Interviewer: The target is a YhcG N-terminal domain-containing protein from Pseudomonadota: MTKKSNLTVKAPGAVNEVALLADLRGLIQAARLRIATAANSTHTMLCWHVGQRLLRENLQDGRGAYGKQILATVAQQLVADFGEGYSYSSLTRMVRFAESMADQAIVATLSQELSWSHFQALLPIKDPLARDFYAEMCRIERWNVRTLRQKVGGMPTSPALDQRAYGMSAATSVVQDLQEIRF

The starting minibinder is: SDLRENFRFQSDIFLRIVRRHRDSLSPEEFVEGLIWFKEWFREEYDDDDDDDEDEELLDELLEEFIRRLAQ

Where does it sit?

Designer: Its first two helices cover the target's Leu129, Phe133 and Pro156, while its third reaches Val174 and Leu178. Residues I number from 100 upward are the target's; lower ones are the binder's. Every structure and binding outcome here is computed, not measured.

Interviewer: How does the candidate Phe9→Ile + Asp23→Pro + Glu43→Gln affect recognition?

Designer: Predicted recognition is essentially unchanged, so the start remains our reference. In helix 1, position 9 loses marginal contacts and position 23 its salt bridge to Arg182. The pose shifts, and Gln43 in helix 2 settles against Pro156. Gains and losses may cancel.

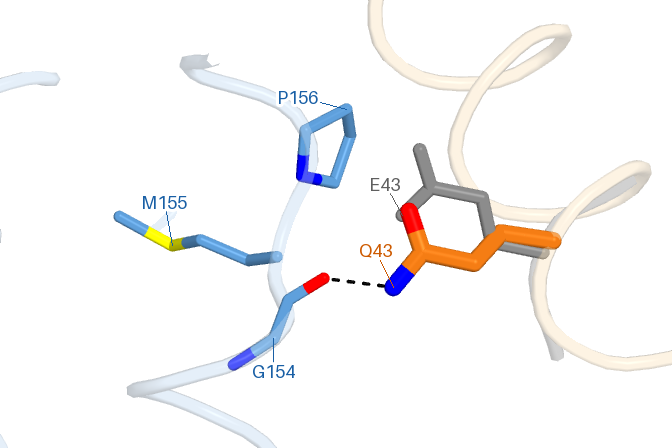
Glu43→Gln near Gly154 and Pro156, with the old binder laid onto the new pose, old side chain gray, new orange and target blue. Dashes in these pictures mark polar contacts in a single prediction; only those that persist from model to model count as bonds in the text.

Interviewer: Is His21→Arg + Arg42→Lys an improvement?

Designer: Yes, a predicted improvement, and it becomes the reference. In helix 1, Arg21 replaces a hydrogen bond to Asp132 with a salt bridge, despite nearby Arg131. Position 42 makes no lasting contact either way, so the charge pair is the likelier cause.

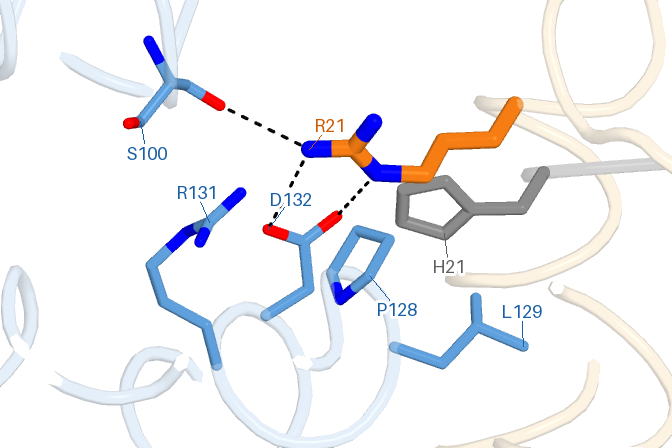
His21→Arg beside Leu129, Arg131 and Asp132.

Interviewer: How would binding shift with Glu43→Gln alone?

Designer: It is predicted to strengthen, so we keep it. Glutamate only grazes Gly154 and Pro156; glutamine rests on the proline and hydrogen-bonds to the glycine's backbone. Its amide can donate a hydrogen bond, which a carboxylate cannot.

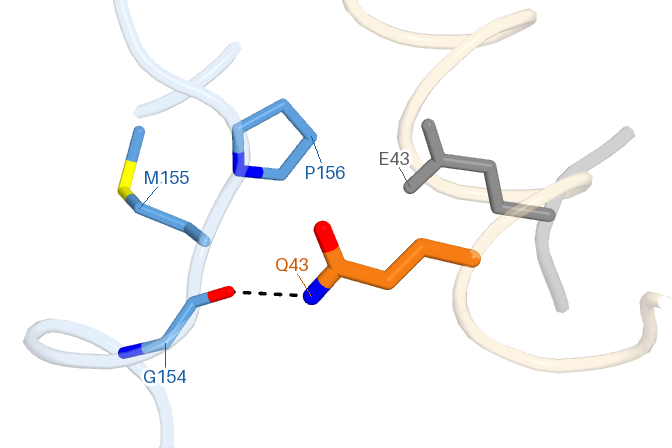
Glu43→Gln beside Gly154, Met155 and Pro156.

Interviewer: How would you categorise Arg21→Phe + Glu55→Val?

Designer: Strongly affinity-reducing in the prediction, with no reliable pose. Phenylalanine cannot pair with Asp132, a plausible cause. Glu55 in helix 3 has no stable target contact, though replacing it could affect the fold.

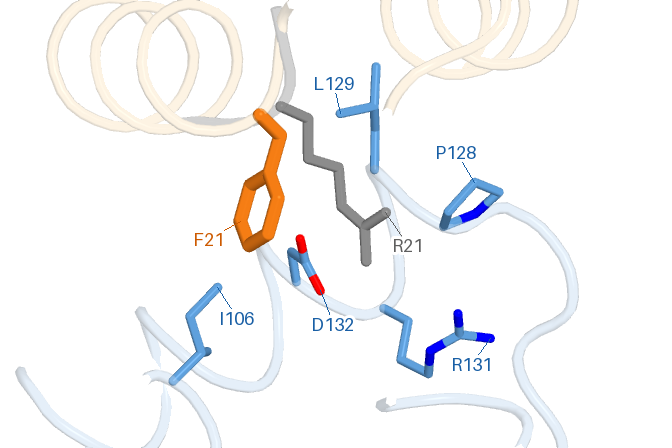
Arg21→Phe laid onto the earlier pose, near Arg131 and Asp132.

Interviewer: If I order Leu62→Val, should it bind better or worse?

Designer: About the same, by prediction, so the reference stands. Neither side chain holds onto the target from this helix 3 position, which probably explains the tolerance.

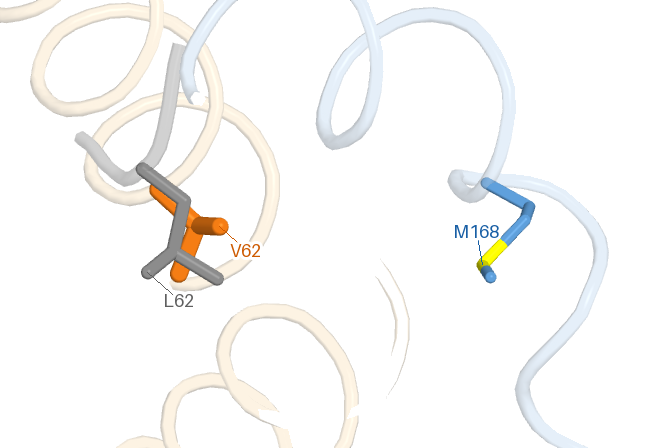
Leu62→Val with the target's Met168.

Interviewer: What does Ile17→Trp + Pro27→His do to recognition?

Designer: Predicted recognition suffers badly, and the binder can't be placed confidently. Ile17 in helix 1 fits against Asp132, Phe133 and Glu136, where tryptophan may be too bulky. Pro27 in helix 2 rests on Val175, so either mutation could be responsible.

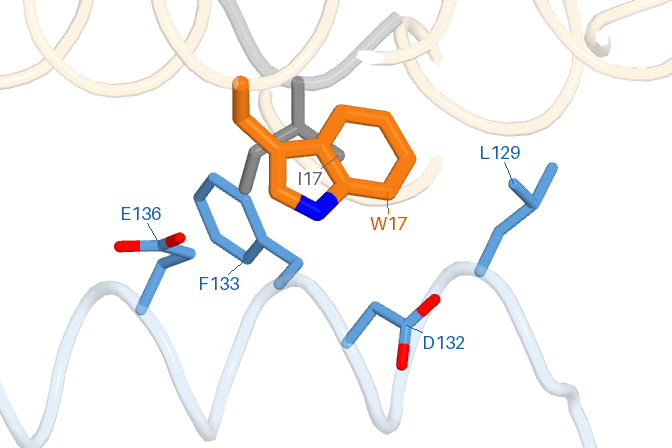
Ile17→Trp among Leu129, Asp132, Phe133 and Glu136.

Interviewer: Does Phe14→Tyr + Phe37→Val + Leu69→Phe improve binding?

Designer: No, it's a large predicted regression, without a trustworthy pose. Phe14 and Phe37 meet Phe133 from helices 1 and 2, and Phe14 also covers Leu129. Adding a hydroxyl and removing a ring could spoil that hydrophobic cluster, though enlarging Leu69, which brushes Leu178, may contribute.

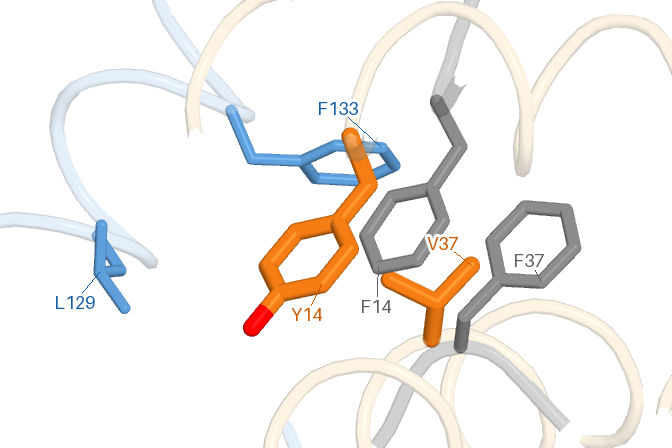
Phe14→Tyr and Phe37→Val around Leu129 and Phe133.

Interviewer: Which way would Ile35→Asp + Ile66→Val move binding?

Designer: It would probably strengthen, and this becomes the reference. In helix 2, position 35 trades Met168 packing for a salt bridge to Arg164 and a hydrogen bond to Ala165's backbone. Val66 in helix 3 keeps Val174 and adds Tyr166, while Arg22 gains a hydrogen bond to Ile181's backbone. The credit can't be divided.

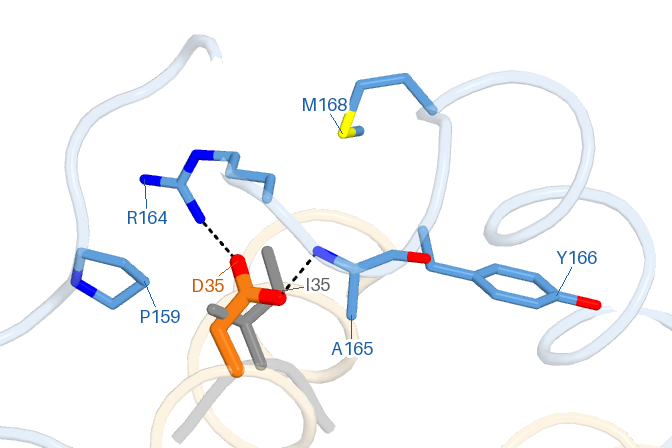
Ile35→Asp near Arg164, Ala165 and Met168.

Interviewer: What category does Asp23→Pro fall into by itself?

Designer: Sharply affinity-reducing, as modelled. The Arg182 salt bridge goes, along with neighbouring Arg22's hold on Leu178, Gln179 and Ile181. Proline may distort the end of helix 1. The first candidate carried it without a net penalty, so its cost seems to depend on context.

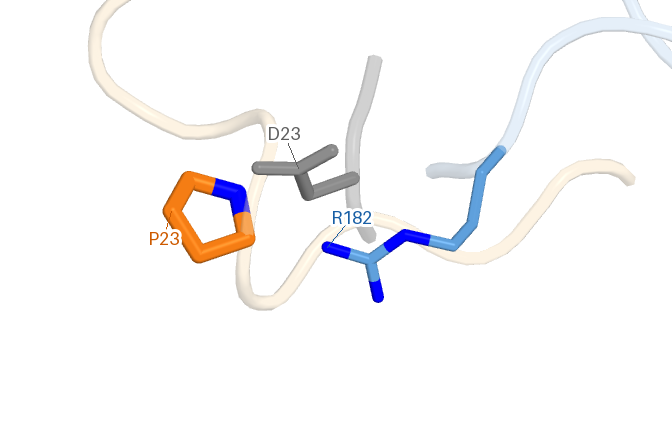
Asp23→Pro with the target's Arg182.

Interviewer: Would Glu39→Ala + Asp52→Ala be a better or worse order?

Designer: Neither; predicted binding is similar, and we don't adopt it. Ala39 in helix 2 loses Pro159 but retains Pro156, suggesting a methyl group suffices. Position 52 stays away from the interface.

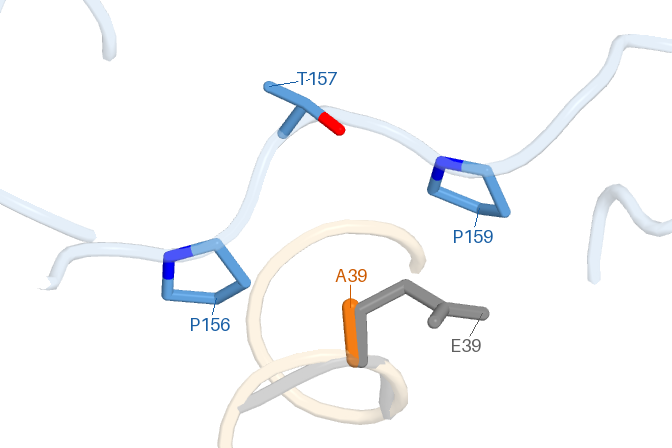
Glu39→Ala near Pro156 and Pro159.

Interviewer: How is recognition affected by Val31→Gly + Lys38→Tyr?

Designer: It suffers in the model. Both sit in helix 2. Glycine gives up valine's packing on Arg164 and Met168 and may loosen the helix, while Tyr38 finds no steady partner. The pose moves, and Arg22 loses contacts.

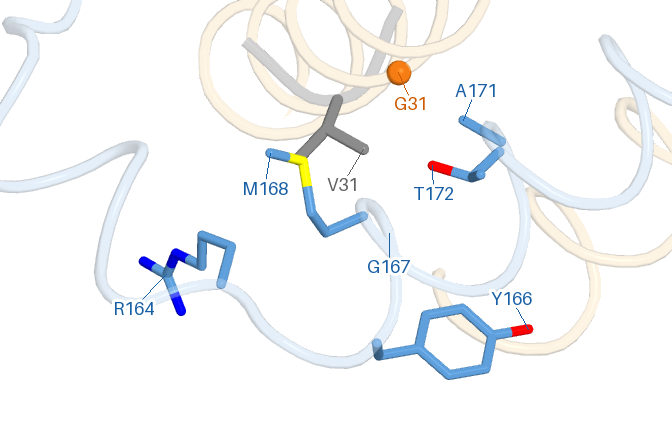
Val31→Gly near Arg164, Met168 and Thr172.

Interviewer: Is Gln10→Tyr + Arg21→Tyr + Leu25→Thr an improvement?

Designer: No, a predicted regression. Tyr10 in helix 1 packs more fully on Phe133 and Met137, but Tyr21 offers Asp132 a hydrogen bond in place of a salt bridge, and Thr25 in the loop nearly releases Leu129. Arg22 loses contacts too. Those losses seem to outweigh the gain.

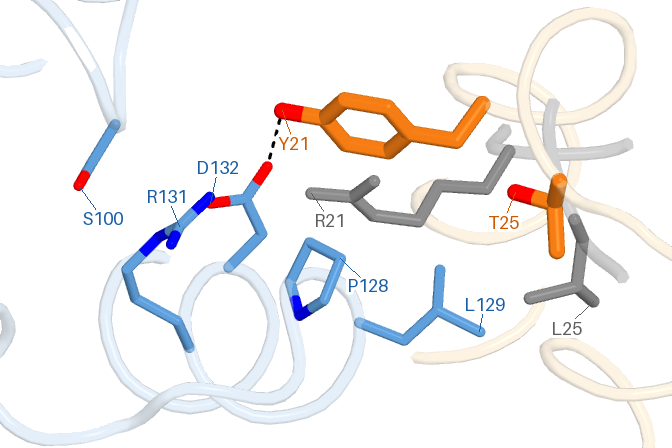
Arg21→Tyr and Leu25→Thr near Leu129 and Asp132.

Interviewer: How would binding respond to Glu32→Asp?

Designer: It would probably not shift, so the reference stays. This helix 2 acid leaves the like-charged Asp127 and pairs with Arg164. That looks favorable, and the contacts don't explain the lack of benefit.

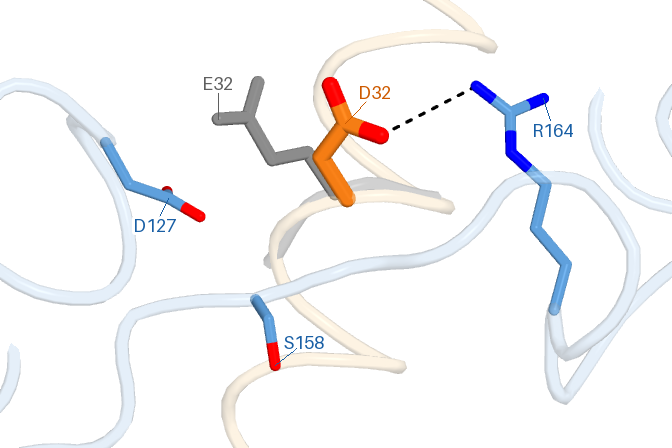
Glu32→Asp with Asp127 and Arg164.

Interviewer: How do you classify Val18→Ala + Leu34→Val + Glu39→Ala?

Designer: Affinity-enhancing by prediction, making it the reference. Ala18 in helix 1 eases off Leu129, Val34 in helix 2 moves from Tyr166 to Leu178, and Ala39 keeps Pro156. Smaller side chains may let the binder reseat: in the shifted pose, Arg20 switches from Glu136 to Asp132, and Arg21 packs on Leu129. No single mutation is isolated.

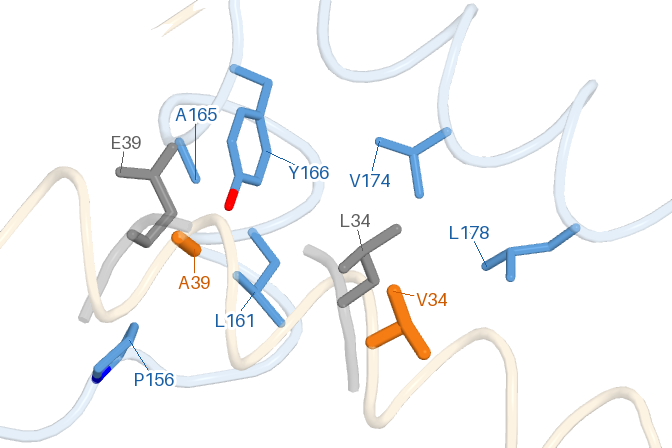
Glu39→Ala and Leu34→Val near Pro156, Tyr166 and Leu178, with the old binder laid onto the new pose.

Interviewer: Suppose I order Arg20→Met + Asp35→Phe. Better or worse?

Designer: Worse; predicted binding drops. Asp35 now only skims Leu161, whereas phenylalanine reaches Tyr166, Ala171, Val174 and Val175. But Met20 in helix 1 keeps only Ile106, and the added packing may not repay the lost Asp132 salt bridge.

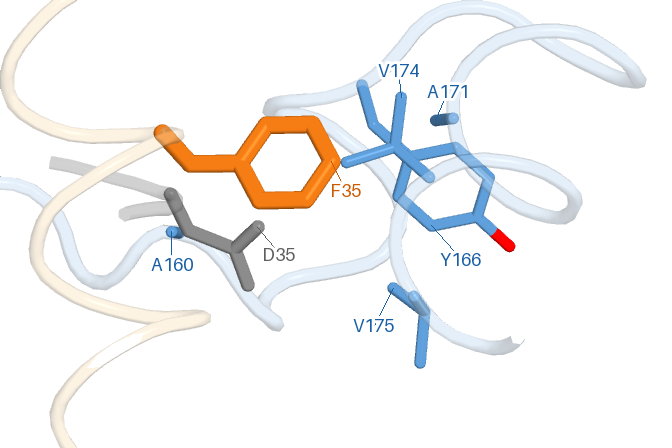
Asp35→Phe among Tyr166, Ala171, Val174 and Val175.

Interviewer: And recognition with Arg20→Phe?

Designer: It is predicted to suffer. Like methionine, phenylalanine preserves Ile106 packing but cannot pair with Asp132. Both candidates suggest that this position needs its charge.

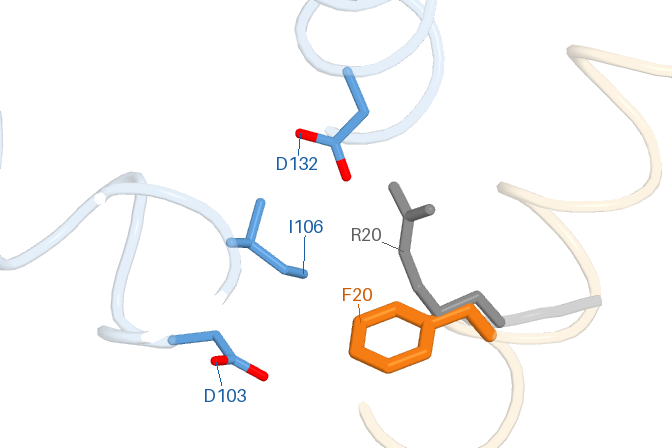
Arg20→Phe near Ile106 and Asp132.

Interviewer: Which design comes out best?

Designer: The one carrying Val18→Ala + His21→Arg + Leu34→Val + Ile35→Asp + Glu39→Ala + Arg42→Lys + Glu43→Gln + Ile66→Val. Its predicted binding is far better than the start's, with a confidently modelled interface.

Its sequence is: SDLRENFRFQSDIFLRIARRRRDSLSPEEFVEGVDWFKAWFKQEYDDDDDDDEDEELLDELLEEFVRRLAQ

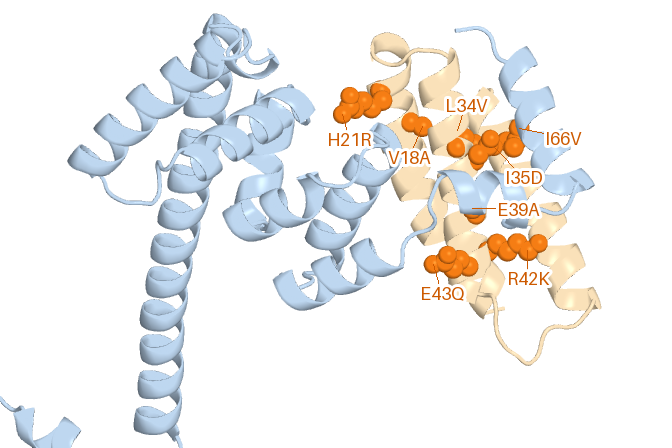
The final complex, target pale blue and binder pale orange, with side chains that differ from the start as orange spheres.

Interviewer: What does this target want from a binder?

Designer: The predictions favor a hydrophobic centre around Leu129 and Phe133, supplied by Ile13, Phe14, Ile17, Leu25, Phe30, Trp36, Phe37 and Trp40, with both tryptophans also reaching Tyr134 and Pro156. They favor arginines at 20 and 21 for Asp132, and an amide at 43 for Gly154's backbone. Alanine suffices at 39, while Val34 and Leu69 cover Leu178.

They argue against uncharged replacements for those arginines and against proline at 23. More tentatively, since these mutations come in groups, avoid extra bulk at 17, glycine at 31, and altering the rings at 14 and 37.